Engineer: The target is ribosomal RNA large subunit methyltransferase H from Helicobacter: MIINLYSIGKNDLFADFYSKIIQQCRAFGTTLKLLDIFTPQIAKAQQQSYQQAQKSYTQAFAKFLSPHSYALHPDGKTLDSLQFAQILQDQSEVSFFIGGAYGFEKDFLEQTRSVSLSPLTLSHQIAKVVLCEQIYRGLSINAAHPYHK

The starting design is a 92-residue minibinder: SDDDEDDNDPDFRAVKKKMKKKFKKLRKKYRKAILKNSVDVEFDLLLLDLLIIAFFSQALSIFKKSGGDLEAVEKFAESADEFLHKRFVEGN

Modelled complex:
């Protein structure tokens, strides 16, 4: 399957970790694609207001929205590892979205399913690390417990 | 930058020192758990180090954003410990 992770932000210090996860996902027949987005439009909007920043994230993500789109949000549905693994079942492509420092617009959240991986409000970089690890765990769970008759 | 001005605040310096000690102890605790119990030790040690760096940084951010609420910082540190315990001891 294909798993997309779209994040508002610049490159971070965890590149070796992401490279290891990407390679491990290939062992499950899964392509994990990470895309960090930080445009001049986003930088300008973040200096203007909360609402403009949130709107700039929506605009940056709009072309990547799909039927299986999940927004990582602290107030989203809290999932344990088994519930998270279900997201990765019977899908050809799943997309996850991590917003910028000002969070998501309500309109964007309404076009996605909001999920939370922790009761902690994590920084976007740490949310990205945690999400990558949870994807690997979900694939491992599904491989050990294949769902079929 | 704002980080340099915060380093001049005695209350922020005290919280930073306290949290540095706290998360250093947590790293030591969960390294022992990983070495004892983990299937992929190298992966889990890397993940632990990334999480410790992030939780420390976030604890300081909570102090600044809350206007100096030490109870909020301590509660976050306790929740971070619980998260690490679930991940590296309970295997969740």
């Amino acid at each position: 399957m294909i798993i997309n992770l779209y994040s508002i932000g610049k490159n971070d210090l965890f590149a070796d970790f992401y490279s290891k996860i990407i390679q491990q996902c290939r062992a499950f027949g899964t392509t994990l694609k990470l895309l960090d987005i930080f445009t001049p439009q986003i930088a300008k909007a973040q200096q203007q207001s909360y609402q403009q920043a949130q709107k700039s994230y929506t605009q940056a993500f709009a072309k990547f929205l799909s039927p299986h789109s999940y927004a990582l949000h602290p107030d989203g549905k809290t999932l344990d590892s088994l519930q998270f693994a279900q997201i990765l079942q019977d899908q050809s492509e799943v997309s996850f979205f991590i917003g910028g420092a000002y969070g998501f617009e309500k309109d964007f959240l309404e076009q996605t399913r909001s999920v939370s991986l922790s009761p902690l409000t994590l920084s976007h970089q740490i949310a990205k690390v945690v999400l990558c690890e949870q994807i690997y765990r979900g694939l491992s769970i599904n491989a050990a417990h294949p769902y079929h008759k | 930058s704002d980080d340099d001005e915060d380093d001049n605040d005695p209350d922020f310096r005290a919280v930073k020192k306290k949290m540095k000690k706290k998360f250093k102890k947590l790293r030591k605790k969960y390294r022992k758990a990983i070495l004892k119990n983990s299937v992929d030790v190298e992966f889990d040690l890397l993940l632990l180090d990334l999480l410790i760096i992030a939780f420390f940084s976030q604890a300081l951010s909570i102090f600044k954003k809350s206007g100096g609420d030490l109870e909020a910082v301590e509660k976050f540190a306790e929740s971070a410990d619980e998260f690490l315990h679930k991940r590296f001891v309970e295997g969740n």

Where do they meet?

Analyst: The binder's second and third helices cover a hydrophobic patch that includes target Phe14, Phe17, Ile21, Leu120, Ile126 and Val130, while binder Arg87 forms a salt bridge with target Glu133. Each effect reflects a model's assessment of a predicted interface, so structures and outcomes are computed, not measured.

Engineer: What does Leu47Tyr do in the binder's second helix?

Analyst: The mutant is a far better predicted binder and becomes the parent sequence. Leucine rests against target Phe17 and Glu133; tyrosine keeps both and also reaches Val129. The larger ring probably fills this space more completely.

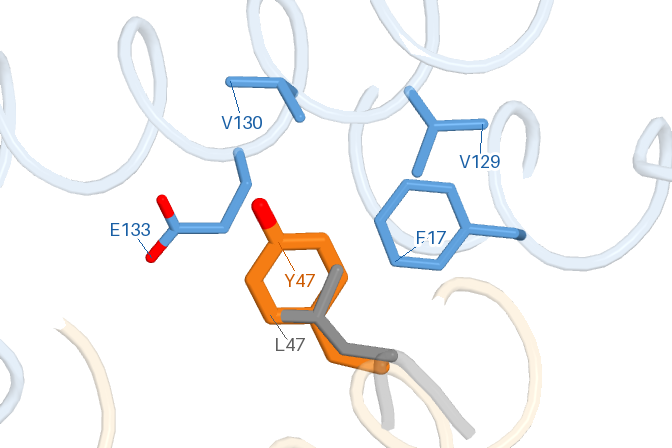
Leu47Tyr, with the old side chain gray, the new one orange, and target Phe17, Val129, Val130 and Glu133 blue. In every panel, a dashed line is a polar contact in that particular model; the discussion ignores those that don't recur across predictions.

Engineer: And Phe43Leu + Ala54Gly on top of that?

Analyst: The calculation strongly favors the pair, and both are carried forward. Leu43 retains target Phe17, Lys20 and Ile21, trading Glu133 for Tyr136 and Tyr147, while Gly54 only grazes target Ile126. Nearby, binder Asn37, Val39 and Asp40 gain contacts with target Lys149, Tyr147 and Gln24, respectively. Smaller side chains may let the helix settle better, but neither mutation can be credited alone.

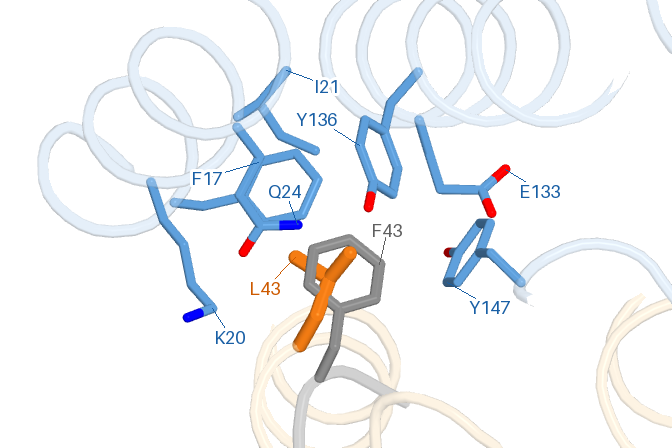
Phe43Leu among target Phe17, Lys20, Ile21, Glu133, Tyr136 and Tyr147.

Engineer: What about Phe83Met, in the third helix?

Analyst: It is a much poorer predicted binder. Phenylalanine spans target Ser118 and Val130, whereas methionine keeps only Val130, and binder Asn37 and Val39 lose contacts too. A broad, rigid ring seems to suit this surface better than a flexible chain.

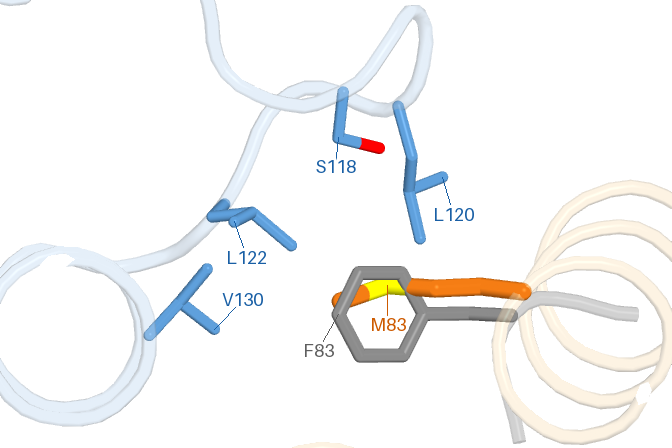
Phe83Met beside target Ser118, Leu120, Leu122 and Val130.

Engineer: How does Glu42Tyr + Leu43Trp fare?

Analyst: It is heavily disfavored by the calculation. Tyr42 gives up the salt bridge to target Lys20. Trp43 hydrogen-bonds to target Tyr147 but loses Tyr136, and binder Asp40 loses its bond to target Gln24. The missing charge, the added bulk or both could be responsible.

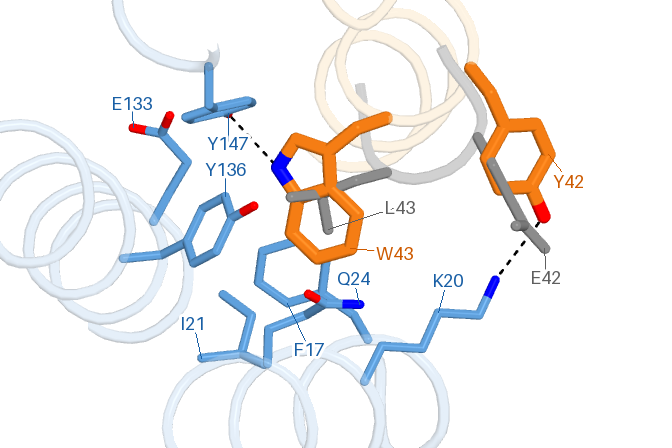
Glu42Tyr + Leu43Trp with target Phe17, Lys20, Ile21, Gln24, Tyr136 and Tyr147.

Engineer: Does Leu46Lys change anything?

Analyst: Predicted binding is about the same, so the parent sequence stays. Lysine lies against target Phe17 as leucine does, presumably using the hydrocarbon part of its side chain. The backbone hydrogen bond from binder Asn37 to target Lys149 disappears, which suggests it is dispensable.

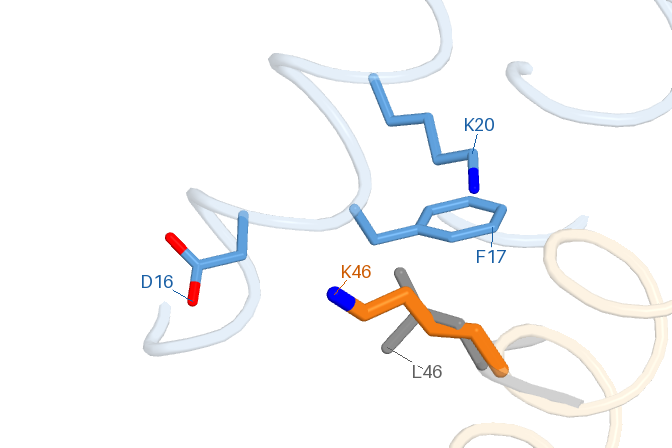
Leu46Lys near target Asp16, Phe17 and Lys20.

Engineer: What if Tyr47Phe removes the hydroxyl?

Analyst: The calculation has no real preference, and Tyr47 is kept. Both rings contact target Phe17, Val129, Val130 and Glu133. The earlier gain over leucine therefore appears to come from the aromatic ring.

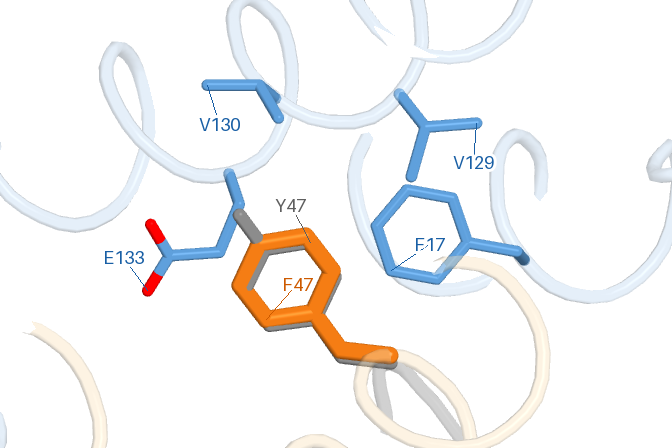
Tyr47Phe against target Phe17, Val129, Val130 and Glu133.

Engineer: And Gln58Tyr, farther along the second helix?

Analyst: That mutant is a far poorer predicted binder. Glutamine hydrogen-bonds to the backbone of target Thr121 and Ser123 and touches Ile126. Tyrosine merely leans on Ser123, and new hydrogen bonds from binder Asn92 do not compensate. The ring may be too bulky for this target loop.

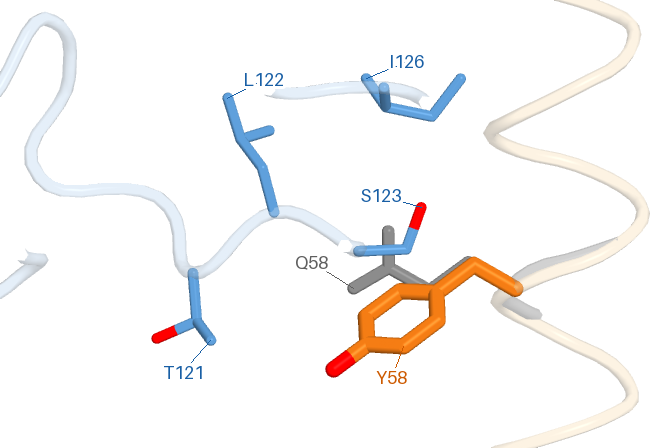
Gln58Tyr beside target Thr121, Leu122, Ser123 and Ile126.

Engineer: What happens with Leu51Tyr?

Analyst: The calculation strongly disfavors it. Leucine hardly reaches the target, while tyrosine meets target Val129 and Val130 and hydrogen-bonds to Glu133. However, binder Val39 loses target Pro146 and Tyr147. Binder Tyr47 already covers the surface Tyr51 reaches, so crowding may outweigh the added contacts.

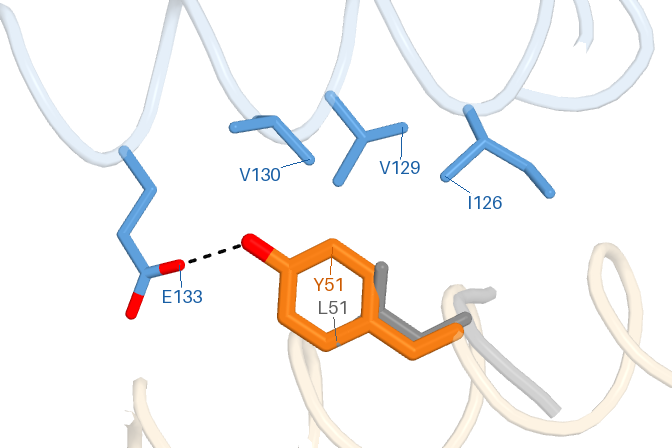
Leu51Tyr with target Ile126, Val129, Val130 and Glu133.

Engineer: How about Gln58Glu?

Analyst: It is predicted to bind about as well as the parent sequence, which stands. Glutamate loses the hydrogen bonds and only brushes target Thr121 and Ser123. Those bonds thus seem unnecessary, making size the likelier trouble with tyrosine here.

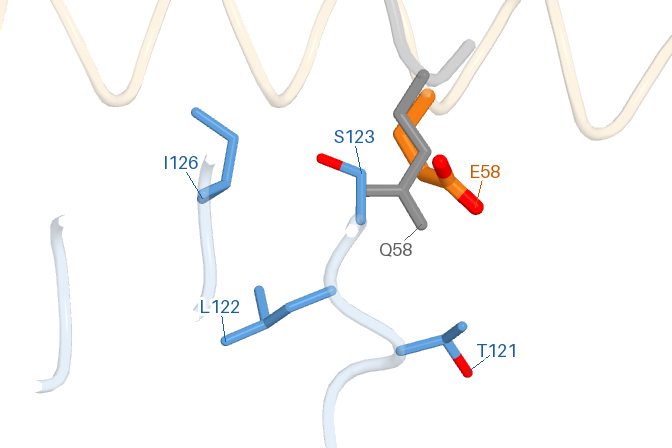
Gln58Glu beside target Thr121, Leu122, Ser123 and Ile126.

Engineer: What comes of Glu42Asp + Phe55Glu?

Analyst: This is a much poorer predicted binder. In the parent sequence, Glu42 pairs with target Lys20, and Phe55 covers target Leu120 and Ile126. The mutant cannot be placed reliably, so its contacts are unknown. A charge facing hydrophobic residues is plausibly costly, though the shorter acid at 42 may contribute.

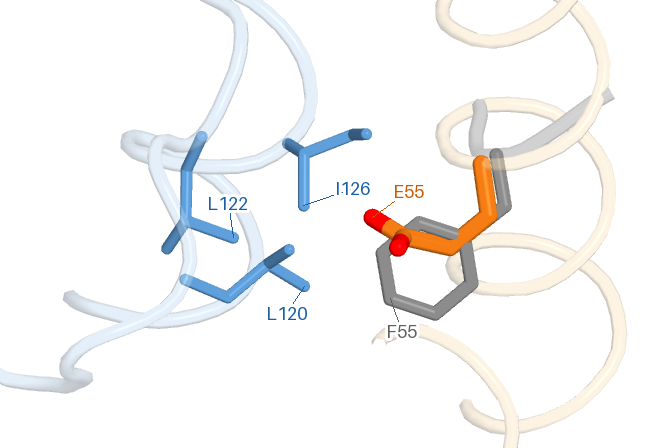
Phe55Glu, laid onto the pose of the parent sequence, with target Leu120, Leu122 and Ile126.

Engineer: And Phe55Ile by itself?

Analyst: The calculation finds little difference, so Phe55 stays. Isoleucine makes no lasting target contact, but binder Phe83 picks up target Leu120, perhaps compensating. The ring at 55 does not appear essential.

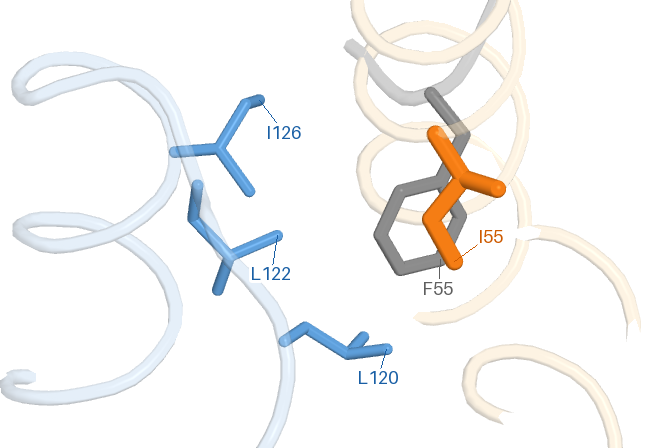
Phe55Ile near target Leu120, Leu122 and Ile126.

Engineer: What does Leu43Tyr + Leu46Val give?

Analyst: It is sharply disfavored by the calculation. Tyr43 gains target Glu133 but loses Phe17, Lys20 and Tyr147, and the shorter Val46 also lets go of Phe17. Uncovering that target ring is a likely cost, although the two mutations cannot be separated.

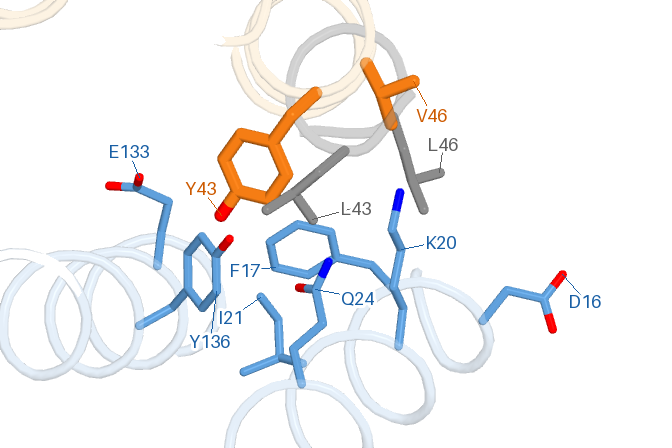
Leu43Tyr + Leu46Val among target Asp16, Phe17, Lys20, Ile21, Glu133 and Tyr136.

Engineer: What about Leu50Ala?

Analyst: The mutant is a better predicted binder and becomes the parent sequence. Alanine keeps target Phe14 and Val129 while giving up Phe17. Binder Leu46, Ile53 and Ser79 gain contacts with target Lys20, Phe14 and Leu120, respectively. Less bulk in the middle of the helix may allow the surrounding residues to approach.

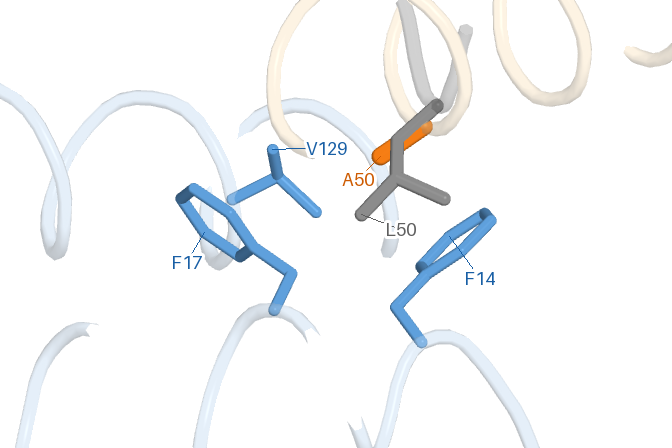
Leu50Ala with target Phe14, Phe17 and Val129.

Engineer: How does Leu43Phe + Phe55Val compare with that?

Analyst: It is a far poorer predicted binder. Phe43 exchanges target Lys20 for Glu133, Val55 loses target Leu120 and scarcely meets Ile126, and binder Asp44 loses its hydrogen bond to target Tyr147. Since isoleucine is tolerated at 55, suspicion falls on the ring at 43, but valine's own effect is unknown.

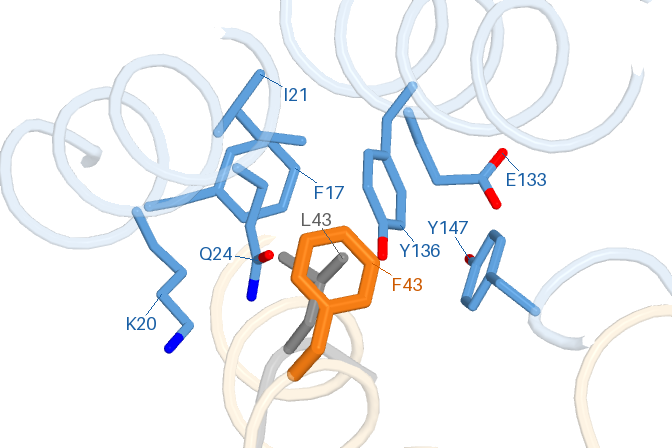
Leu43Phe among target Phe17, Lys20, Ile21, Glu133, Tyr136 and Tyr147.

Engineer: And Val39Glu, in the loop before the second helix?

Analyst: It is neither favored nor disfavored by the calculation, and is not kept. Valine sits against target Pro146 and Tyr147, whereas glutamate finds no stable partner. Binder Asp40, Leu43 and Asp44 also lose target Tyr147. The contacts do not explain why this costs so little.

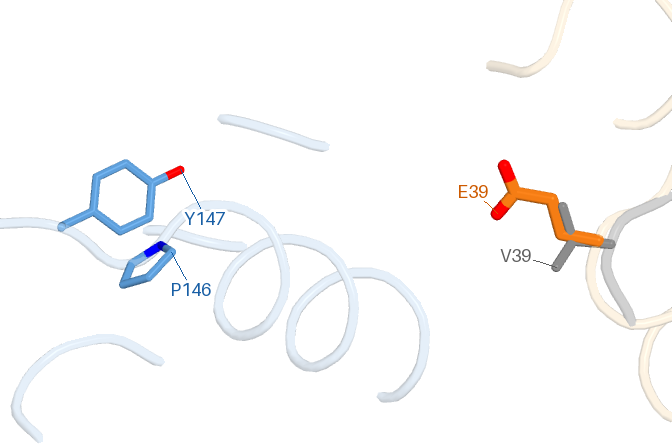
Val39Glu beside target Pro146 and Tyr147.

Engineer: Which design is best overall?

Analyst: The one carrying Phe43Leu + Leu47Tyr + Leu50Ala + Ala54Gly, a far better predicted binder than the start, with a confidently modelled interface: SDDDEDDNDPDFRAVKKKMKKKFKKLRKKYRKAILKNSVDVELDLLYLDALIIGFFSQALSIFKKSGGDLEAVEKFAESADEFLHKRFVEGN

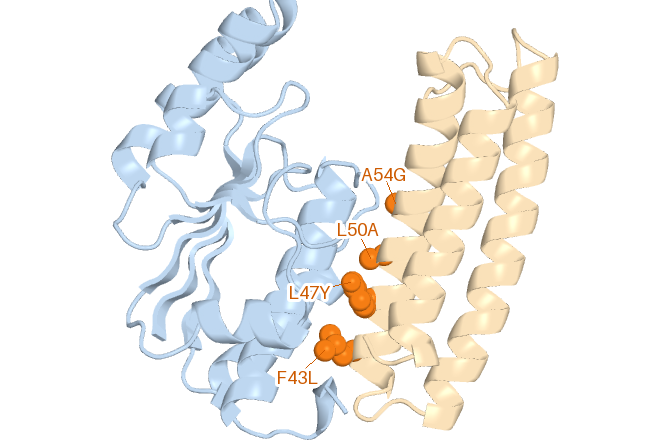
The final complex, with the target pale blue, the binder pale orange and side chains that differ from the start as orange spheres.

Engineer: So what does this target want from a binder?

Analyst: The predictions favor a hydrophobic face with carefully placed bulk. They prefer an aromatic ring at binder position 47, over target Phe17, Val129, Val130 and Glu133, and phenylalanine at 83, over target Ser118 and Val130. Alanine is preferred to leucine at 50, and leucine at 43 is favored together with glycine at 54. The best design also keeps a side chain at 46 long enough to reach target Phe17, and Glu42 paired with target Lys20, though neither is shown to be essential.

Binder positions 39, 46, 55 and 58 tolerate some substitution. The predictions disfavor tyrosine at 51 or 58 and methionine at 83. On the evidence of paired mutations only, they also argue against aromatic rings at 43 and an acid at 55.